Tuning a nanobody against protein-L-isoaspartate O-methyltransferase

The starting design is a nanobody that sits against helices and loops of protein-L-isoaspartate O-methyltransferase from Alphaproteobacteria. All structures and outcomes here are computed, and none has been confirmed by experiment.

Target sequence: MTHFDILRKNMVNSQLLPNAITSKELLNAFRQLKRESFVPASQQAMAYIDRDLQINISAKDGDERFLLDPMVQAKLIQAASVKPTDIVLDVACATGYSTALLAQLANMVVGIEANAKIAELAALHIEQQEIDNAVIICDPLADGYKKEAPYDVIVINGLVEQVPQELFDQLAEDGRLIAVEVSDKSTISAPLGHAFLYHKTHNVVAKRMIFDASPTKLDDFNKLVEFVL

Starting nanobody: QVQLQESGGGLVQAGGSLRLSCAVSGIIVSTYNMYWYRQAPGKQRELVAIIFTEDETAYADSAKGRFTISRDNTKNTVYLQMDNLKPEDTAVYYCNALVDGREYWGQGTQVTVSS

Backbone model:
Amino acid sequence: MTHFDILRKNMVNSQLLPNAITSKELLNAFRQLKRESFVPASQQAMAYIDRDLQINISAKDGDERFLLDPMVQAKLIQAASVKPTDIVLDVACATGYSTALLAQLANMVVGIEANAKIAELAALHIEQQEIDNAVIICDPLADGYKKEAPYDVIVINGLVEQVPQELFDQLAEDGRLIAVEVSDKSTISAPLGHAFLYHKTHNVVAKRMIFDASPTKLDDFNKLVEFVL
Amino acid sequence: QVQLQESGGGLVQAGGSLRLSCAVSGIIVSTYNMYWYRQAPGKQRELVAIIFTEDETAYADSAKGRFTISRDNTKNTVYLQMDNLKPEDTAVYYCNALVDGREYWGQGTQVTVSS
Repeated sequence: MTHFDILRKNMVNSQLLPNAITSKELLNAFRQLKRESFVPASQQAMAYIDRDLQINISAKDGDERFLLDPMVQAKLIQAASVKPTDIVLDVACATGYSTALLAQLANMVVGIEANAKIAELAALHIEQQEIDNAVIICDPLADGYKKEAPYDVIVINGLVEQVPQELFDQLAEDGRLIAVEVSDKSTISAPLGHAFLYHKTHNVVAKRMIFDASPTKLDDFNKLVEFVL
Repeated sequence: QVQLQESGGGLVQAGGSLRLSCAVSGIIVSTYNMYWYRQAPGKQRELVAIIFTEDETAYADSAKGRFTISRDNTKNTVYLQMDNLKPEDTAVYYCNALVDGREYWGQGTQVTVSS
């Protein structure tokens, strides 16, 4: 058993199981998928920390993304109740780790990232892992990806100020969207989020608060100040 | 109430050694991942070392081979043994844990390495 194999087992036993992750398929996906393979060599020693891991793709231009802490990642995926027949949109897929997890659970996964360098790396990782039911798209995160819509599941991998209507429009009937939204009690120095599960039935989207988390913020979803003349 | 308190910092010459301690109350240290971070003046806080729940360890590249994280479960205390210290290791050192979705930090202990 390699050093990473031990750390991966410990991630499941100490970060997931104690935190109400009960889906056998999801737990198996975390046991089998090598998280370190989605992390640059210089950062692989930290792949299994129990917090967000900031991934430095390029030191020059701040092309930074993060992998969600394993517990938050698992809670988001579990709350979405992914089925083997589902088509999933994985928003802010980063280096492709979340997409690879979802690909073990779903029929097809569309991962989306806004930065071309990050999207290229994610696509490379999906190819290297020989995952044939996932594709990585480089487009603005808030636009989703209409060409493969509607989606049975949409997962947003970070803290957002709001979920744009465009993503709800891309949900299928009985579709679920899971996102962590900035709390009205949040401050710059103490960001606080609520995870909401959105469920679409008969073209109506209802939401339910599932858990609290404070993942890294995705600025792609900041509210815009509109200028009105 | 989870509380973390660092000690053992101080002034040391380059090439010297220090042992930092993190006394922990409110949790059993063997059941959580325990972390050492540091923050130098004008820099972001950076991860230095981790001890995982089953005593596996990981280190930042800057610390590998020189620093050793350990814990004593009978004293509920986490240690950072720092050997062959360099001026670049000058920072405030923090003990940290994530407990039930909340981060806990100590107040930090200053380490100053003179050339």

Numbering runs sequentially along each chain and follows no antibody scheme. The binder's CDR2 and framework Leu47 cover a largely hydrophobic surface formed by target Ile6, Leu7, Ala45, Met46, Tyr48 and Ile49. Next to it, binder Tyr35 hydrogen-bonds to target Asp50, while binder Tyr37, Asn96 and Glu103 engage target Arg51.

Problem: What does N33T in CDR1 do to the starting design?

Solution: Predicted binding hardly changes. Asn33 only grazes target Ser14, Gln15 and Asp50, and threonine grazes just Asp50, while binder Ile50 loses its packing against target Ile49. Neither small polar side chain seems to contribute much, and the swap is dropped.

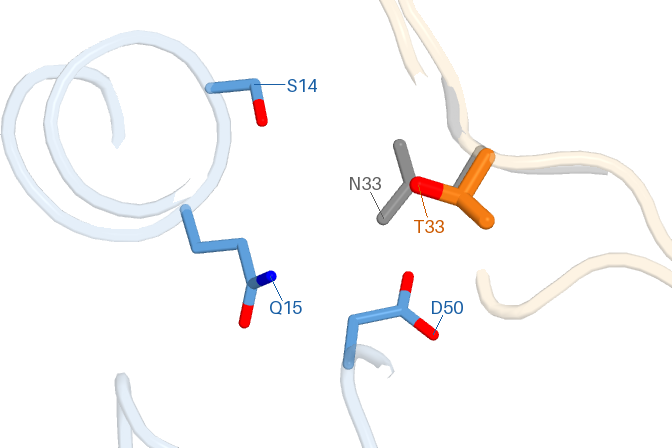
N33T, with the old side chain in gray, the new one in orange, and target Ser14, Gln15 and Asp50 in blue. In every panel, a dashed line is a polar contact in that particular model; the description keeps to bonds found in a majority of the models.

Problem: How does a charge reversal in CDR2, E54R, fare?

Solution: It is predicted to weaken binding. Glu54 rests against target Asn10, but the arginine candidate has no reliable pose. A long, positive side chain may be unwelcome beside a helix that carries target Lys9.

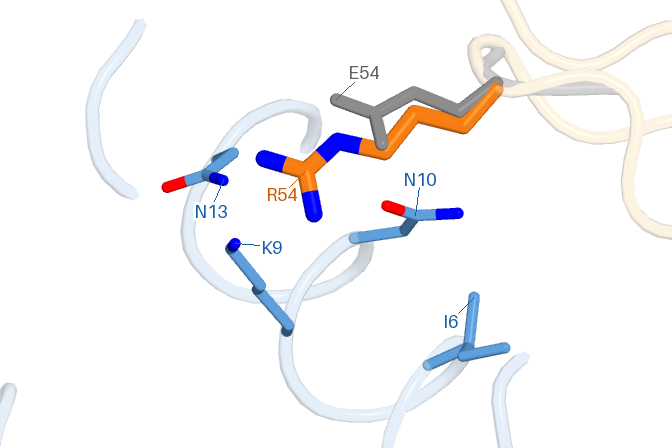
E54R laid onto the earlier design's pose, with target Ile6, Lys9, Asn10 and Asn13.

Problem: What follows when F52W enlarges an aromatic ring in CDR2?

Solution: The candidate underperforms in silico. Phe52 nestles against target Leu7, Tyr48 and Ile49. Tryptophan may be too bulky for that space, although its placement is too uncertain to show this.

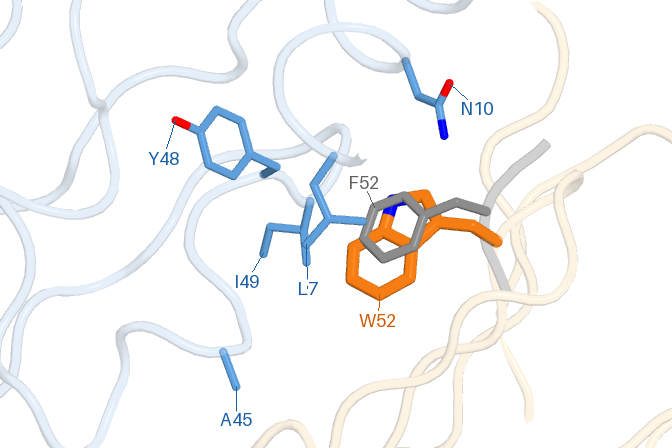
F52W among target Leu7, Asn10, Ala45, Tyr48 and Ile49.

Problem: Y35F removes a hydroxyl from CDR1. What is the effect?

Solution: The nanobody is predicted to bind more weakly. Tyr35 lies along target Ile49, Asp50 and Arg51, hydrogen-bonding to the backbone and side chain of Asp50. The candidate cannot be placed with confidence, but phenylalanine cannot make those bonds, which probably explains the loss.

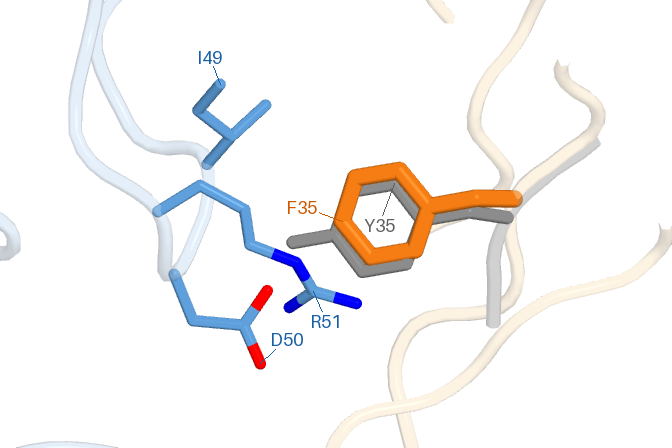
Y35F beside target Ile49, Asp50 and Arg51.

Problem: What if F52N puts a small amide in place of the CDR2 ring?

Solution: Predicted binding is far worse, and no dependable pose emerges. Asparagine presumably cannot replace the ring's hydrophobic contact with target Leu7, Tyr48 and Ile49. Together with the tryptophan result, this suggests that both size and nonpolar character matter.

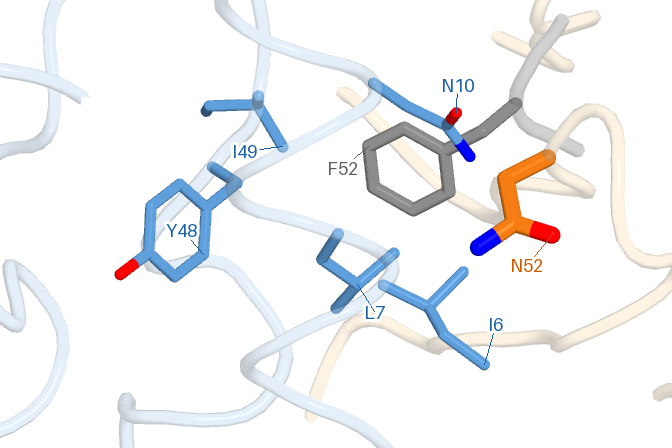
F52N with target Ile6, Leu7, Asn10, Tyr48 and Ile49.

Problem: How does the design respond to I50D in CDR2?

Solution: It underperforms by a wide margin in silico. Binder Ile50 leans on target Met46 and Ile49. The new arrangement is uncertain, but a carboxylate buried there would probably shed water without finding a polar partner.

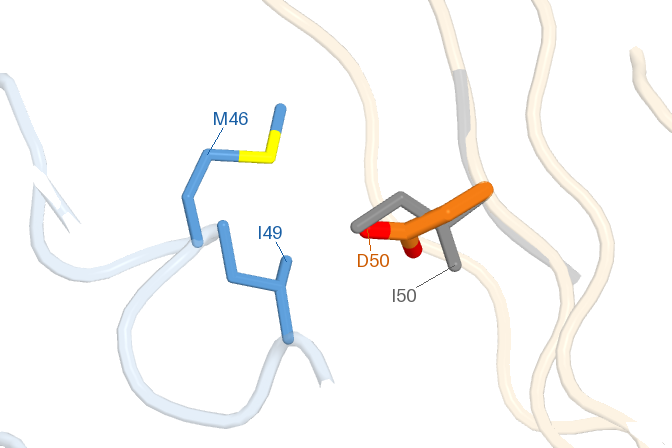
I50D superimposed on the earlier design's pose, near target Met46 and Ile49.

Problem: What comes of trading another CDR2 ring for an amide, with Y59N?

Solution: The candidate is predicted to bind about as well as the start. Tyr59 merely brushes target Met46, and asparagine brushes Ala45 and Met46, so the position appears peripheral. Binder Asp61 gains contact with target Ser42 to no evident benefit, and Tyr59 stays.

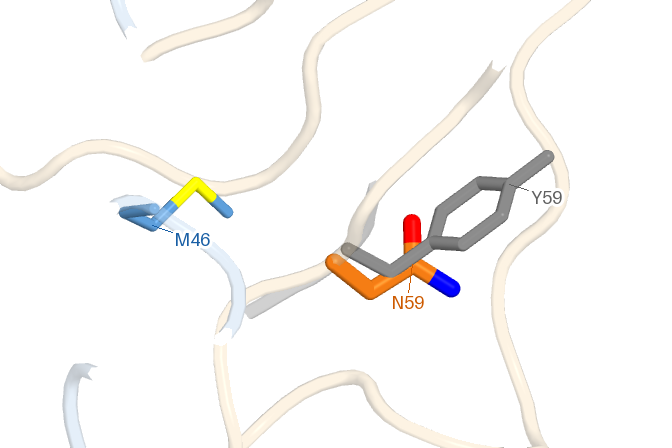
Y59N next to target Met46.

Problem: How does an acidic side chain, Y35E, compare in CDR1?

Solution: This swap is predicted to weaken binding and leaves the pose unresolved. Glutamate lacks the ring that lies along target Ile49 and Arg51, and it would probably repel target Asp50, to which tyrosine hydrogen-bonds. The start is still the running best.

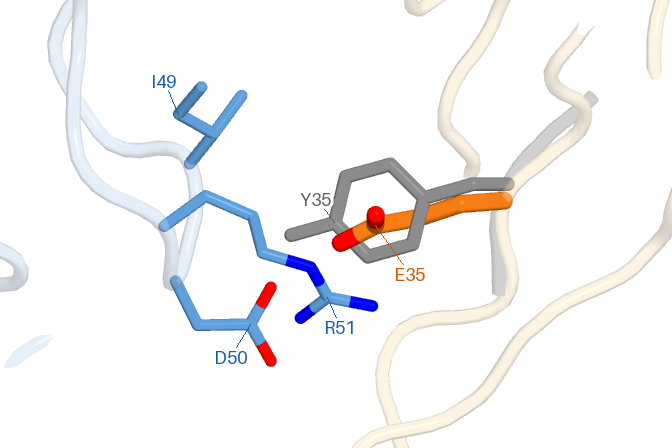
Y35E with target Ile49, Asp50 and Arg51.

Problem: What happens when G101R adds a long, positive side chain to CDR3?

Solution: The candidate is predicted to bind far more tightly and becomes the running best. Gly101 has no lasting contact, whereas arginine hydrogen-bonds to the backbone of Asp212 in a target strand. Hydrogen bonds also appear from binder Asn33, Tyr35 and Glu54 to target Asp50, Arg51 and Ser14, respectively, though Tyr35 loses its packing against Asp50. The added reach may help settle the whole interface.

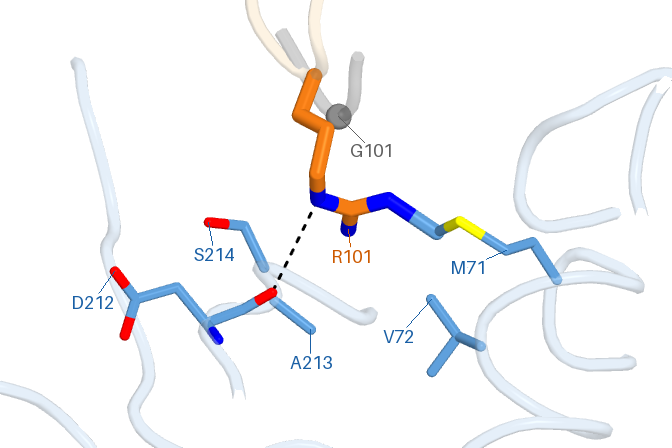
G101R with target Met71, Val72, Asp212, Ala213 and Ser214.

Problem: With Arg101 in place, what does N33Y do in CDR1?

Solution: It is predicted to strengthen binding and is carried forward. Asn33 engages only target Asp50. Tyrosine gives up that hydrogen bond but keeps the contact, and it reaches across to target Asn10, Ser14 and Gln15, hydrogen-bonding to Asn10 and Gln15. Binder Thr53 gains bonds to target Asn10 and Ser14 too. Bridging loop and helix seems to outweigh losses elsewhere, including the bond from binder Tyr35 to target Arg51.

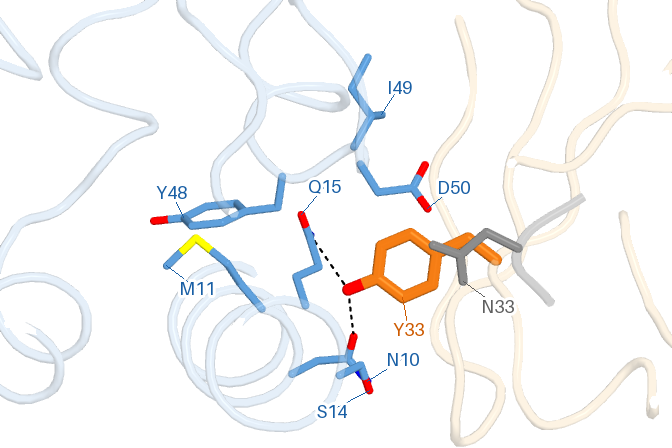
N33Y amid target residues including Asn10, Ser14, Gln15 and Asp50.

Problem: How does E56V/A58S/L98Y, spanning CDR2 and CDR3, turn out?

Solution: It outperforms the running best in silico and replaces it. Val56 loses glutamate's hydrogen bond to target His3 but stays against Ile6 and Leu7, which suit a nonpolar side chain. Ser58 turns alanine's light touch into a hydrogen bond to the backbone of target Ala45. Tyr98 covers target Asp50 and Arg51, where leucine meets only Asp50.

Elsewhere, binder Tyr37 loses its bond to target Arg51, and binder Arg101 is no longer close to the like charge of target Lys75. Because the swaps arrive together, none can be credited alone.

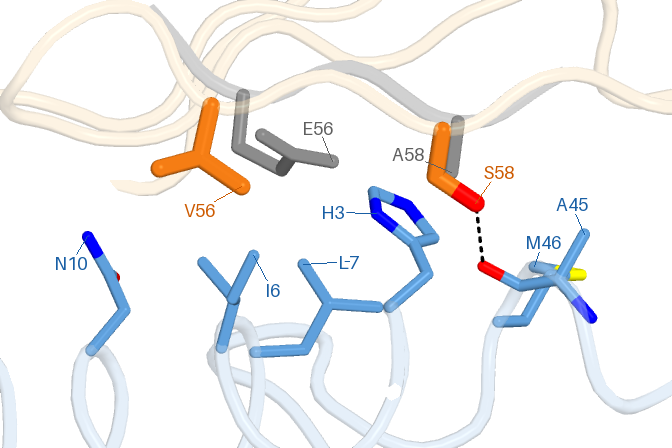
E56V/A58S with target His3, Ile6, Leu7, Asn10, Ala45 and Met46.

Problem: What is the result of shortening a CDR2 side chain with I50V?

Solution: Predicted binding stays level, so Ile50 is retained. In the running best, isoleucine only skims target Ala45, Met46 and Ile49, and valine still skims Met46 and Ile49, with gains and losses elsewhere. Set beside the earlier aspartate, this suggests that staying nonpolar matters more than exact size.

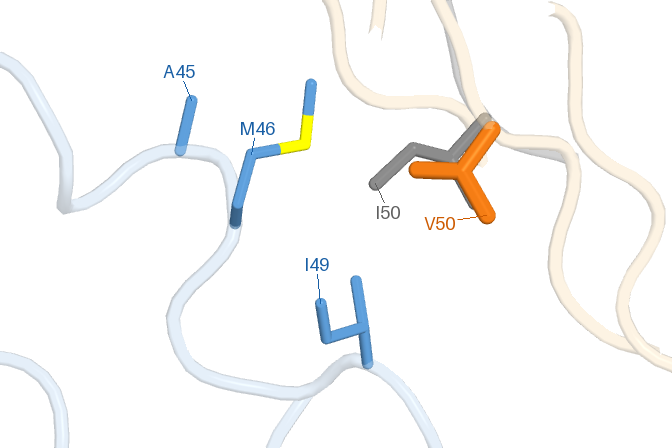
I50V near target Ala45, Met46 and Ile49.

Problem: What if Y33N restores the original CDR1 residue in this setting?

Solution: The nanobody is predicted to bind worse. Asparagine regains its hydrogen bond to target Asp50 but loses tyrosine's contacts with Asn10, Ser14 and Gln15. This supports the idea that reaching the helix is what counts.

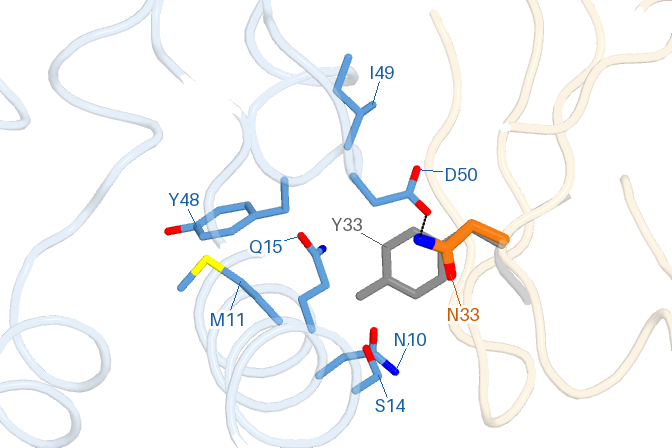
Y33N with target residues including Asn10, Ser14, Gln15 and Asp50.

Problem: How does Y33L/V56M/Y98D, with a swap in each CDR, perform?

Solution: It is predicted to bind far more weakly, with no trustworthy pose. Leucine cannot make Tyr33's hydrogen bonds to target Asn10 and Gln15. Methionine needs more room than valine beside target Ile6 and Leu7, and aspartate replaces the ring over target Asp50 and Arg51 with a charge that may repel Asp50. Any of these could contribute.

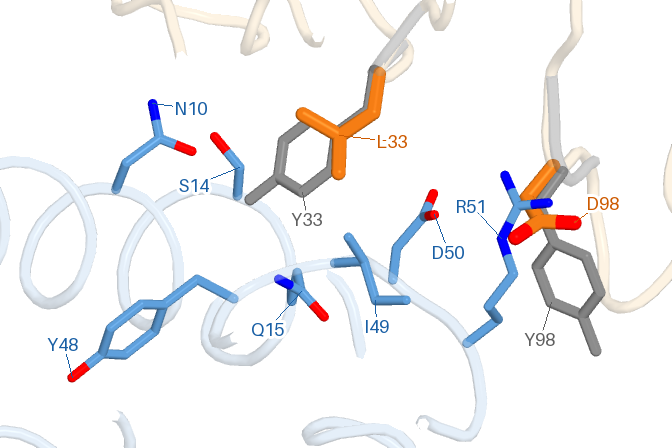
Y33L/Y98D laid onto the earlier design's pose, with target residues including Asn10, Gln15, Asp50 and Arg51.

The best design overall carries N33Y/E56V/A58S/L98Y/G101R. It is predicted to bind far better than the start, and its interface is modelled with confidence.

Final nanobody: QVQLQESGGGLVQAGGSLRLSCAVSGIIVSTYYMYWYRQAPGKQRELVAIIFTEDVTSYADSAKGRFTISRDNTKNTVYLQMDNLKPEDTAVYYCNAYVDRREYWGQGTQVTVSS

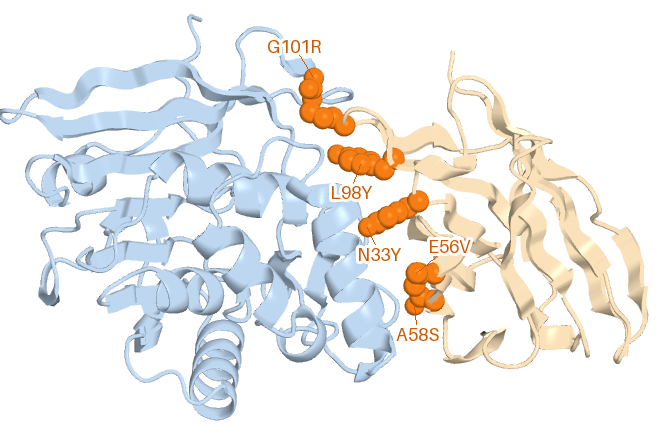
The final complex, with the target in pale blue, the binder in pale orange and side chains that differ from the start as orange spheres.

Around target Asp50 and Arg51, the predictions favor binder tyrosines that both pack and hydrogen-bond: Tyr35 bonds to Asp50, and Tyr33 spans from Asp50 to Asn10 and Gln15. Binder Asn96 and Glu103 give target Arg51 a hydrogen bond and a salt bridge, while binder Thr53 bonds to the helix. Arginine at binder position 101 extends the interface to target Asp212 and Ala213.

Over the hydrophobic surface, the predictions favor phenylalanine at binder position 52 and isoleucine or valine at 50, alongside Leu47. Binder Val56 and Ser58 there, with Tyr98 over target Asp50 and Arg51, are supported only as a group. The predictions disfavor an acid at binder position 35 or 50, loss of the hydroxyl at 35, a bulkier ring or small polar residue at 52, arginine at 54, and a return to asparagine at 33.